# Side-chain swaps in a minibinder against a Frankiaceae XRE-family regulator

The target is an XRE-family transcriptional regulator from Frankiaceae.

Target sequence: MSEAGHREPLGQRIRRARLDRQLSGVQLARRVGVHPSNISRIENGDTTSPTAELLQRIAHALELDQAELLVYLGLTVPRAIPPLHAYLRATYPGLPDEAIQEAEDAVTRIAERYEAGPRET

Starting binder sequence: MNINIKSEPYRKVMAKASEKQKRAFFLFLKEAGLLPSENDFKSPRDLRDFLKMVVDDPIGFPEYREFFKKLLEYAKKL

Computed backbone of the complex, before any changes:
Amino acid sequence: MSEAGHREPLGQRIRRARLDRQLSGVQLARRVGVHPSNISRIENGDTTSPTAELLQRIAHALELDQAELLVYLGLTVPRAIPPLHAYLRATYPGLPDEAIQEAEDAVTRIAERYEAGPRET
Amino acid sequence: MNINIKSEPYRKVMAKASEKQKRAFFLFLKEAGLLPSENDFKSPRDLRDFLKMVVDDPIGFPEYREFFKKLLEYAKKL
Repeated sequence: MSEAGHREPLGQRIRRARLDRQLSGVQLARRVGVHPSNISRIENGDTTSPTAELLQRIAHALELDQAELLVYLGLTVPRAIPPLHAYLRATYPGLPDEAIQEAEDAVTRIAERYEAGPRET
Repeated sequence: MNINIKSEPYRKVMAKASEKQKRAFFLFLKEAGLLPSENDFKSPRDLRDFLKMVVDDPIGFPEYREFFKKLLEYAKKL
């Protein structure tokens, strides 16, 4: 069976992790220290983006690696091509790590050809 | 538990609710371990999102679902 169905929006990833831990949305909100309606909007894909601090608290409450959630905000991404590897894994879950690295290398080569190298800071 | 929610959306919904529905809401907060504040549910959307979460959540409190469906109906008319 193909693994292609593992593309998840942020809200669905949070909901899946919550359900895996047998937590209601209200219980997650209590653990995080936010109003339950905030959890509801995040899980349903509301256009209001959660803050990095809120995602860190959610990750902690769900015992997730916070980097897994923060990638949705473009944080903790390497300067060269952030967050390309996370995008590729989410979009094309069947790609091996070698292919992802190849894609990142290709972007770098293209940028250099047009004198658009990565920022140093 | 002392429930002292003063927001207008909450008060409007509870004004339409039966005593049984109000009691179910109170008992839910207690059993879920929620500590309400006076400013909870300040917007109608906040109240609807909360009620909808309880109604639709596969994990949690099925005994409250039908009561919360009625409260959600009232909140949708705000």

All structures and effects on binding described here come from computational prediction, and none from laboratory measurement.

## Ile59Met

Swapping the binder's loop residue Ile59 for methionine is predicted to diminish binding. Isoleucine rests against target Leu19, Gln22, Leu23 and Ser24, whereas the methionine design cannot be placed reliably on the target. A flexible, unbranched chain may fit this patch poorly. The starting sequence remains the parent, the best design so far and the basis for the next swap.

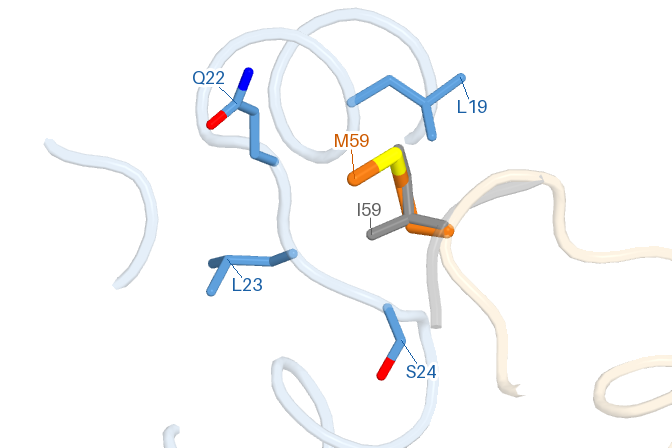
Ile59Met, with the old side chain in gray, the new one in orange, and target Leu19, Gln22, Leu23 and Ser24 in blue. These views use one predicted model apiece and draw its polar contacts as dashes; the text goes by what most predictions agree on, which may be fewer bonds.

## Phe50Met

Phe50Met, in the binder's third helix, is computed to be favorable. Both side chains lie against target Pro36, but binder Asp46 now contacts and hydrogen-bonds to target Ser37, while binder Leu34 leaves target Val26. The more pliable methionine may let the helix settle closer to Ser37. This design becomes the parent.

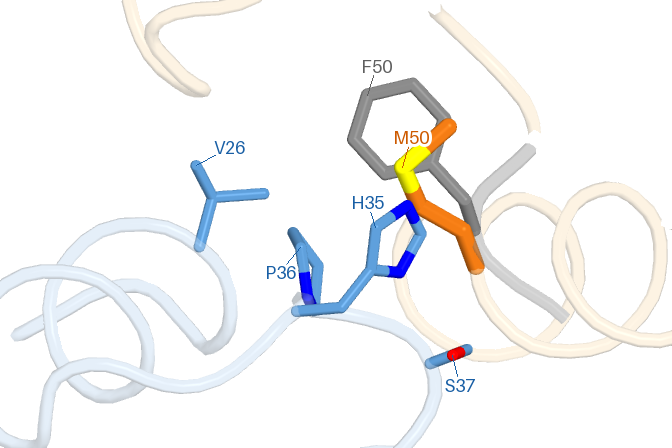
Phe50Met beside target Val26, His35, Pro36 and Ser37.

## Lys30Tyr

In the binder's second helix, Lys30Tyr is predicted to be neutral. Lysine only grazes target Arg30, while tyrosine forms a backbone hydrogen bond with it. The added bond brings no evident advantage, and the parent keeps lysine.

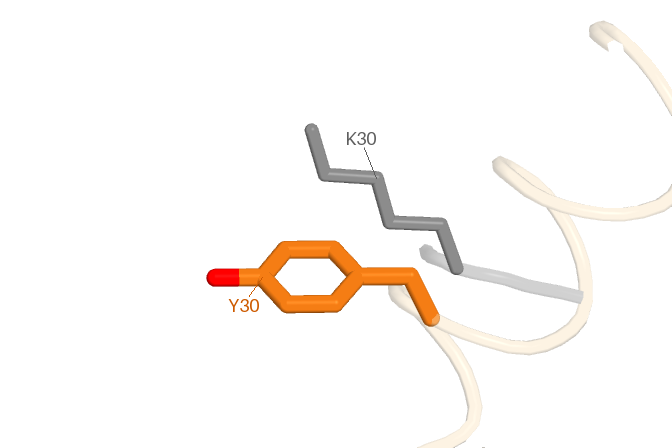
Lys30Tyr, with no target residue near enough to be drawn.

## Asp49Tyr

The third-helix swap Asp49Tyr is computed to be unfavorable. Aspartate forms a salt bridge with target Arg41, although it also sits near the like charge of target Asp46. Tyrosine hydrogen-bonds to that aspartate and keeps the backbone bond to target Ser40, but the salt bridge disappears and binder Arg45 stops resting on Arg41. Charge pairing seems to outweigh the new contacts, so Asp49 stays.

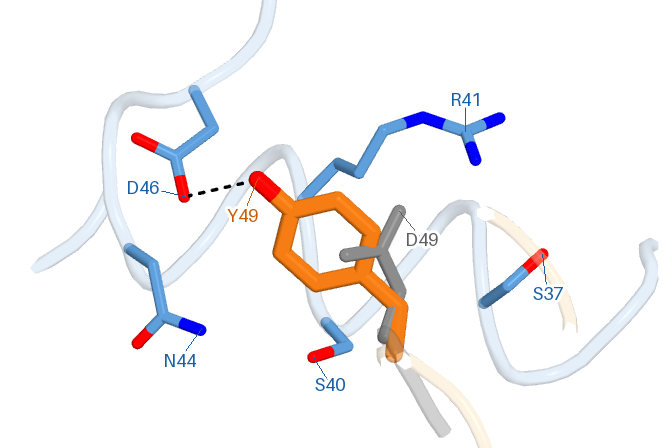
Asp49Tyr among target Ser37, Ser40, Arg41, Asn44 and Asp46.

## Asp40Pro

Asp40Pro, in the loop before the binder's third helix, is predicted to boost binding. Aspartate scarcely reaches target His35. With proline, a backbone hydrogen bond to His35 forms, and binder Leu34 comes to rest on target Pro36. Proline restricts backbone rotation and may hold the loop in a suitable shape. The swap is carried forward.

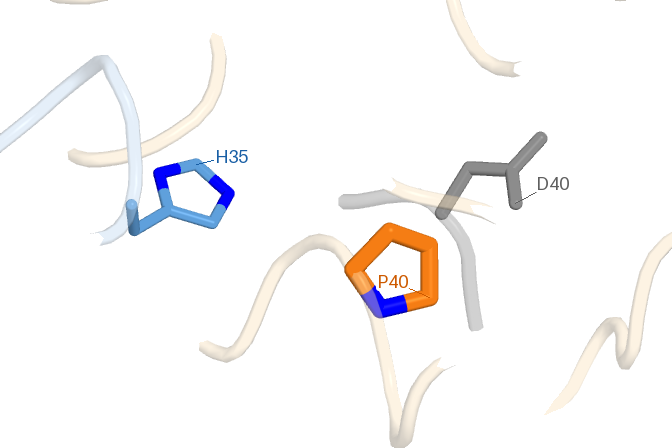
Asp40Pro next to target His35.

## Asp57Asn

The binder loop swap Asp57Asn is predicted to be strongly deleterious. Aspartate makes a salt bridge with target Arg18, contacts target Ser24 and hydrogen-bonds to the backbone of target Gly25. With asparagine, no dependable binding arrangement emerges. Since the two side chains are nearly the same size, the lost charge is a likely cause. The parent is unchanged.

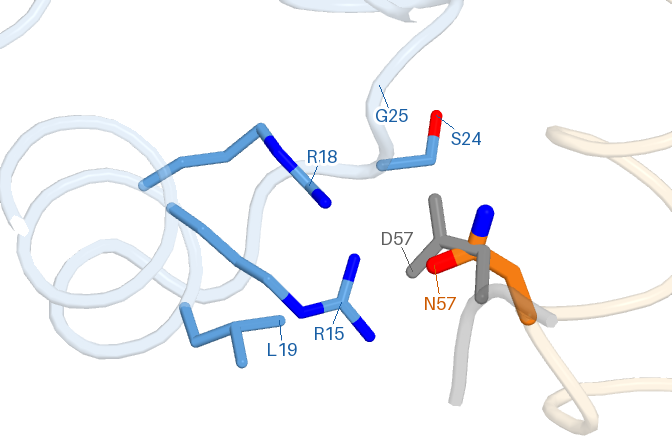
Asp57Asn laid onto the parent's pose, with target Arg15, Arg18, Leu19, Ser24 and Gly25.

## Leu34Val

Shortening a binder loop side chain through Leu34Val is predicted to be damaging. Leucine reaches target Pro36, whereas valine makes no lasting contact with the target. Binder Phe41 also loses its contact with target His35, and binder Asp49 approaches the like charge of target Asp46. Leucine's reach probably helps seat the loop, and it is retained.

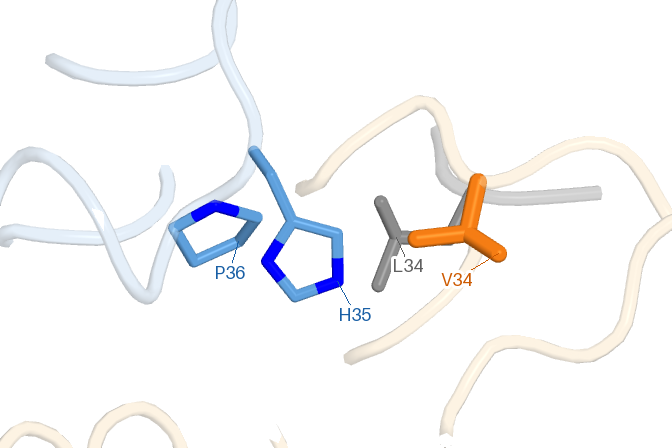
Leu34Val near target His35 and Pro36.

## Glu31Lys

Glu31Lys reverses a charge in the binder's second helix and is predicted to be tolerated, without gain. Either residue makes a backbone hydrogen bond with target Arg30, which may explain why charge matters little here. Binder Asp46 loses its packing against target Ser37 at no apparent cost. The parent keeps glutamate.

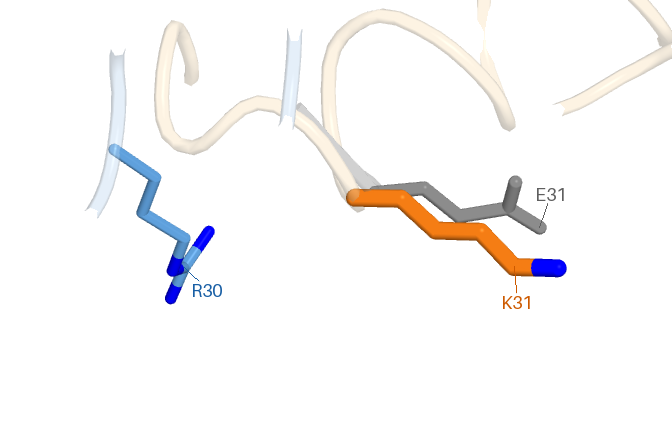
Glu31Lys alongside target Arg30.

## Ile59Trp

Ile59Trp is computed to be highly unfavorable. The parent's loop isoleucine nestles against target Leu19 and the stretch from Gln22 to Ser24, but the tryptophan design has no trustworthy placement. Its double ring is plausibly too bulky for this patch, and the swap is dropped.

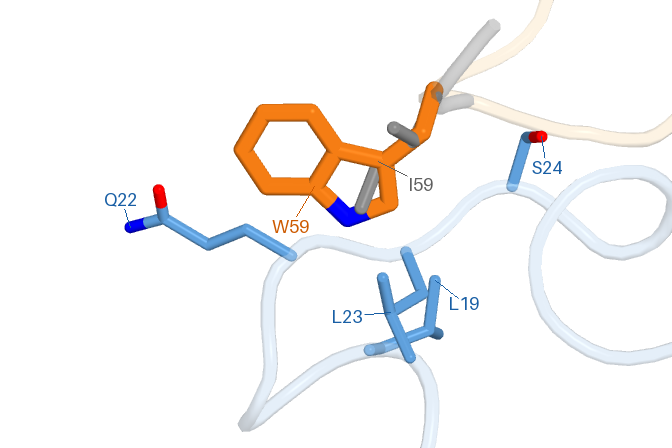
Ile59Trp with target Leu19, Gln22, Leu23 and Ser24.

## Pro40Leu

Replacing the binder's loop proline through Pro40Leu is predicted to diminish binding. Leucine lies against target His35 but lacks the backbone hydrogen bond. Contacts from binder Phe41 to His35 and from binder Asp57 to target Ser24 also lapse. Hydrophobic bulk appears a poor substitute for proline's constraint, so proline remains.

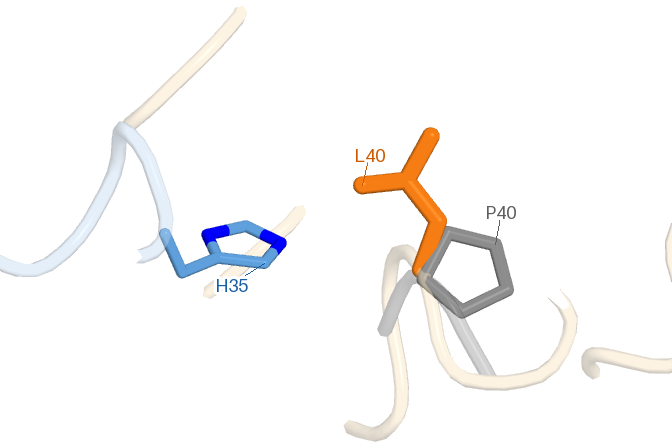
Pro40Leu beside target His35.

## Asp57Glu

Asp57Glu is predicted to be severely damaging. Glutamate keeps the charge with which the binder's loop aspartate pairs with target Arg18, yet the design finds no convincing position on the target. Its extra methylene may prevent it from engaging Arg18 and the target's Gly25 backbone together. Taken with Asp57Asn, this suggests that both charge and length matter. Aspartate stays.

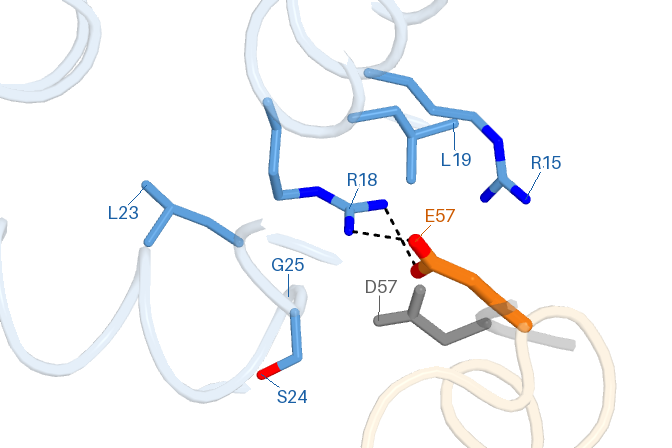
Asp57Glu amid target Arg15, Arg18, Leu19, Leu23, Ser24 and Gly25.

## Pro40Ser

The design carrying Pro40Ser in the binder loop is computed to be unfavorable. Serine preserves the backbone hydrogen bond to target His35, but binder Phe41 again parts from that histidine. The bond alone therefore seems insufficient to explain proline's advantage, which points to loop rigidity. The parent retains proline.

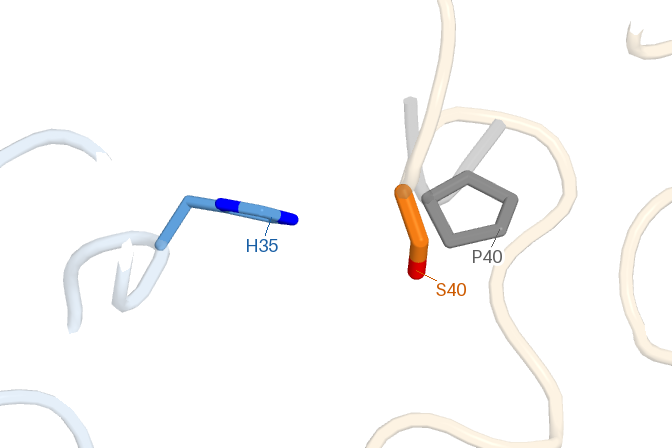
Pro40Ser near target His35.

## Ile59Thr

Ile59Thr is predicted to diminish binding sharply. Threonine branches like isoleucine but is smaller and polar, and the loop's fit against target Leu19 and its neighbors gives way to an uncertain placement. Alongside the methionine and tryptophan designs, this implies a need for both isoleucine's shape and its hydrophobicity. The swap is discarded.

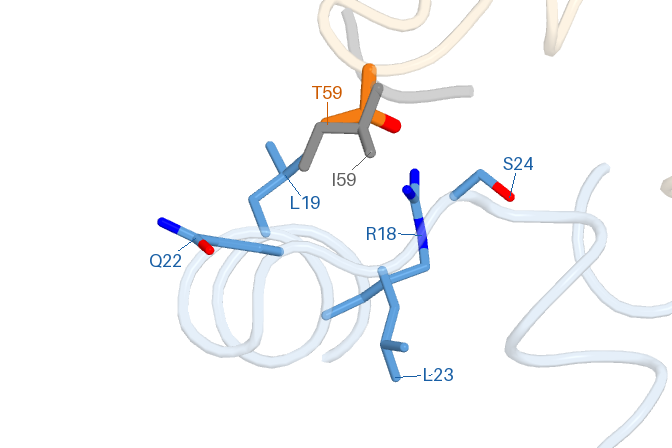
Ile59Thr with target Arg18, Leu19, Gln22, Leu23 and Ser24.

## Ala32Tyr

Ala32Tyr, in the binder's second helix, is predicted to be deleterious. Alanine merely brushes target Val26 and Arg30, while tyrosine sits against Val26. These contacts do not explain the decline, though crowding is possible. Alanine is kept.

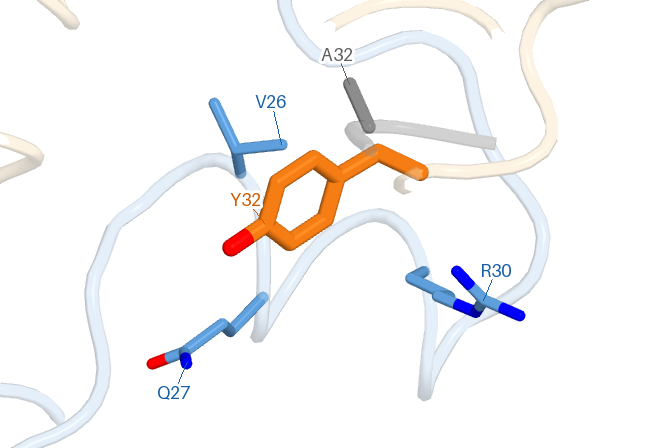
Ala32Tyr beside target Val26, Gln27 and Arg30.

## Phe28Val

Phe28Val, in the same helix, is predicted to be strongly beneficial. Phenylalanine leans on target Val26, which the new valine hardly reaches, but binder Glu31 now lies against target Val26 and Gln27. Removing the ring may let the helix approach more closely, so a residue in direct contact can still hinder its neighbors. This design becomes the parent.

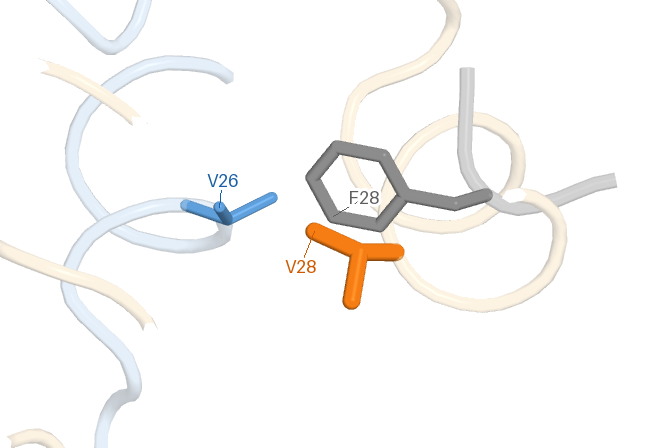
Phe28Val next to target Val26.

## Met53Asn

In the binder's third helix, Met53Asn is computed to be very unfavorable. Methionine spans a largely nonpolar surface formed by target Gly25, Val26, Pro36, Ile39 and Ser40. The asparagine design yields no reliable complex, presumably because a short polar amide cannot fill that space. Methionine is retained.

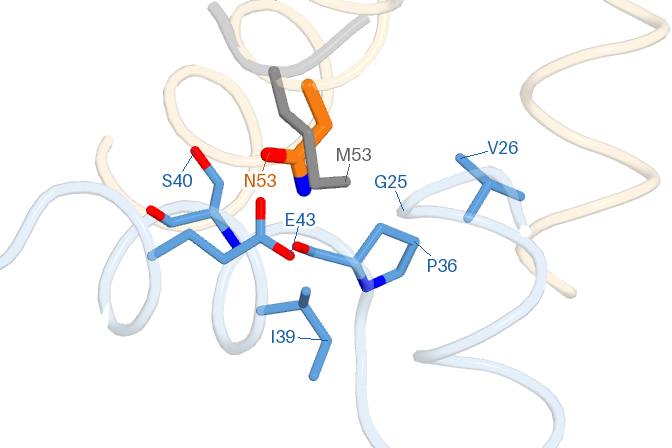
Met53Asn laid onto the parent's pose, with target Gly25, Val26, Pro36, Ile39, Ser40 and Glu43.

## Glu31Gln

The second-helix swap Glu31Gln is predicted to be neutral. Glutamine keeps the contacts with target Val26 and Gln27 and the backbone bond to target Arg30, while exchanging a hydrogen bond to Gln27 for one to target Ser24. The trade appears even, and the parent is unchanged.

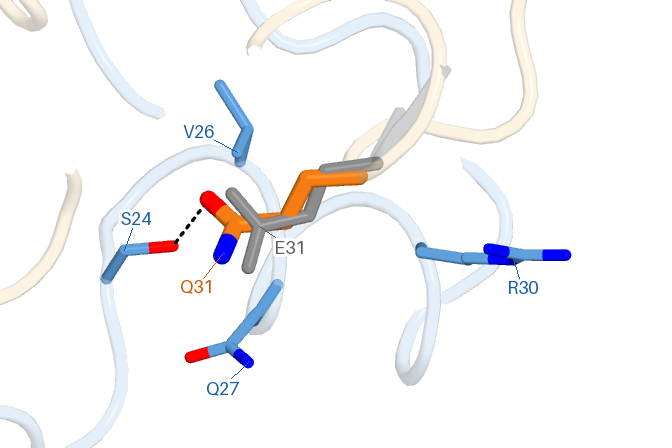
Glu31Gln among target Ser24, Val26, Gln27 and Arg30.

## Phe28Val, Asp40Pro and Phe50Met together

The best design overall carries Phe28Val, Asp40Pro and Phe50Met. It is predicted to bind far better than the starting sequence, and its interface is modelled with confidence.

Final binder sequence: MNINIKSEPYRKVMAKASEKQKRAFFLVLKEAGLLPSENPFKSPRDLRDMLKMVVDDPIGFPEYREFFKKLLEYAKKL

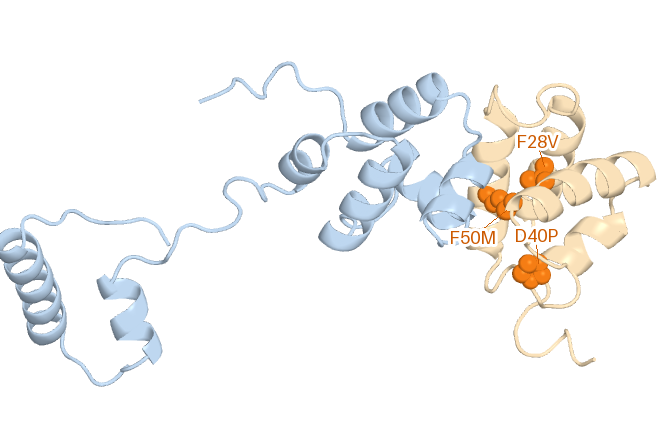
The final complex, with the target in pale blue, the binder in pale orange and the side chains that differ from the start as orange spheres.

## What the target wants from a binder

The predictions depend most on binder positions 53, 57 and 59. They favor a long hydrophobic methionine at 53, reaching target Val26, Pro36 and Ile39; a short, negatively charged aspartate at 57, meeting target Arg18 and the Gly25 backbone; and a branched, nonpolar isoleucine at 59, against target Leu19 and Gln22 to Ser24. Every replacement tried at these positions, even a conservative one, leaves the complex uncertain.

Around this core, the predictions favor an acidic residue at binder position 49, which joins binder Asp46 in pairing with target Arg41. Near target His35 and Pro36, they prefer a rigid proline at binder position 40, the reach of leucine at 34, and methionine over phenylalanine at 50. Binder positions 30 and 31 accept the swaps tried with little predicted effect.

The predictions disfavor aromatic bulk at binder positions 28 and 32, facing target Val26, where valine and alanine fare better. They also argue against giving up the loop proline or trading the Asp49 salt bridge for a broader, uncharged contact.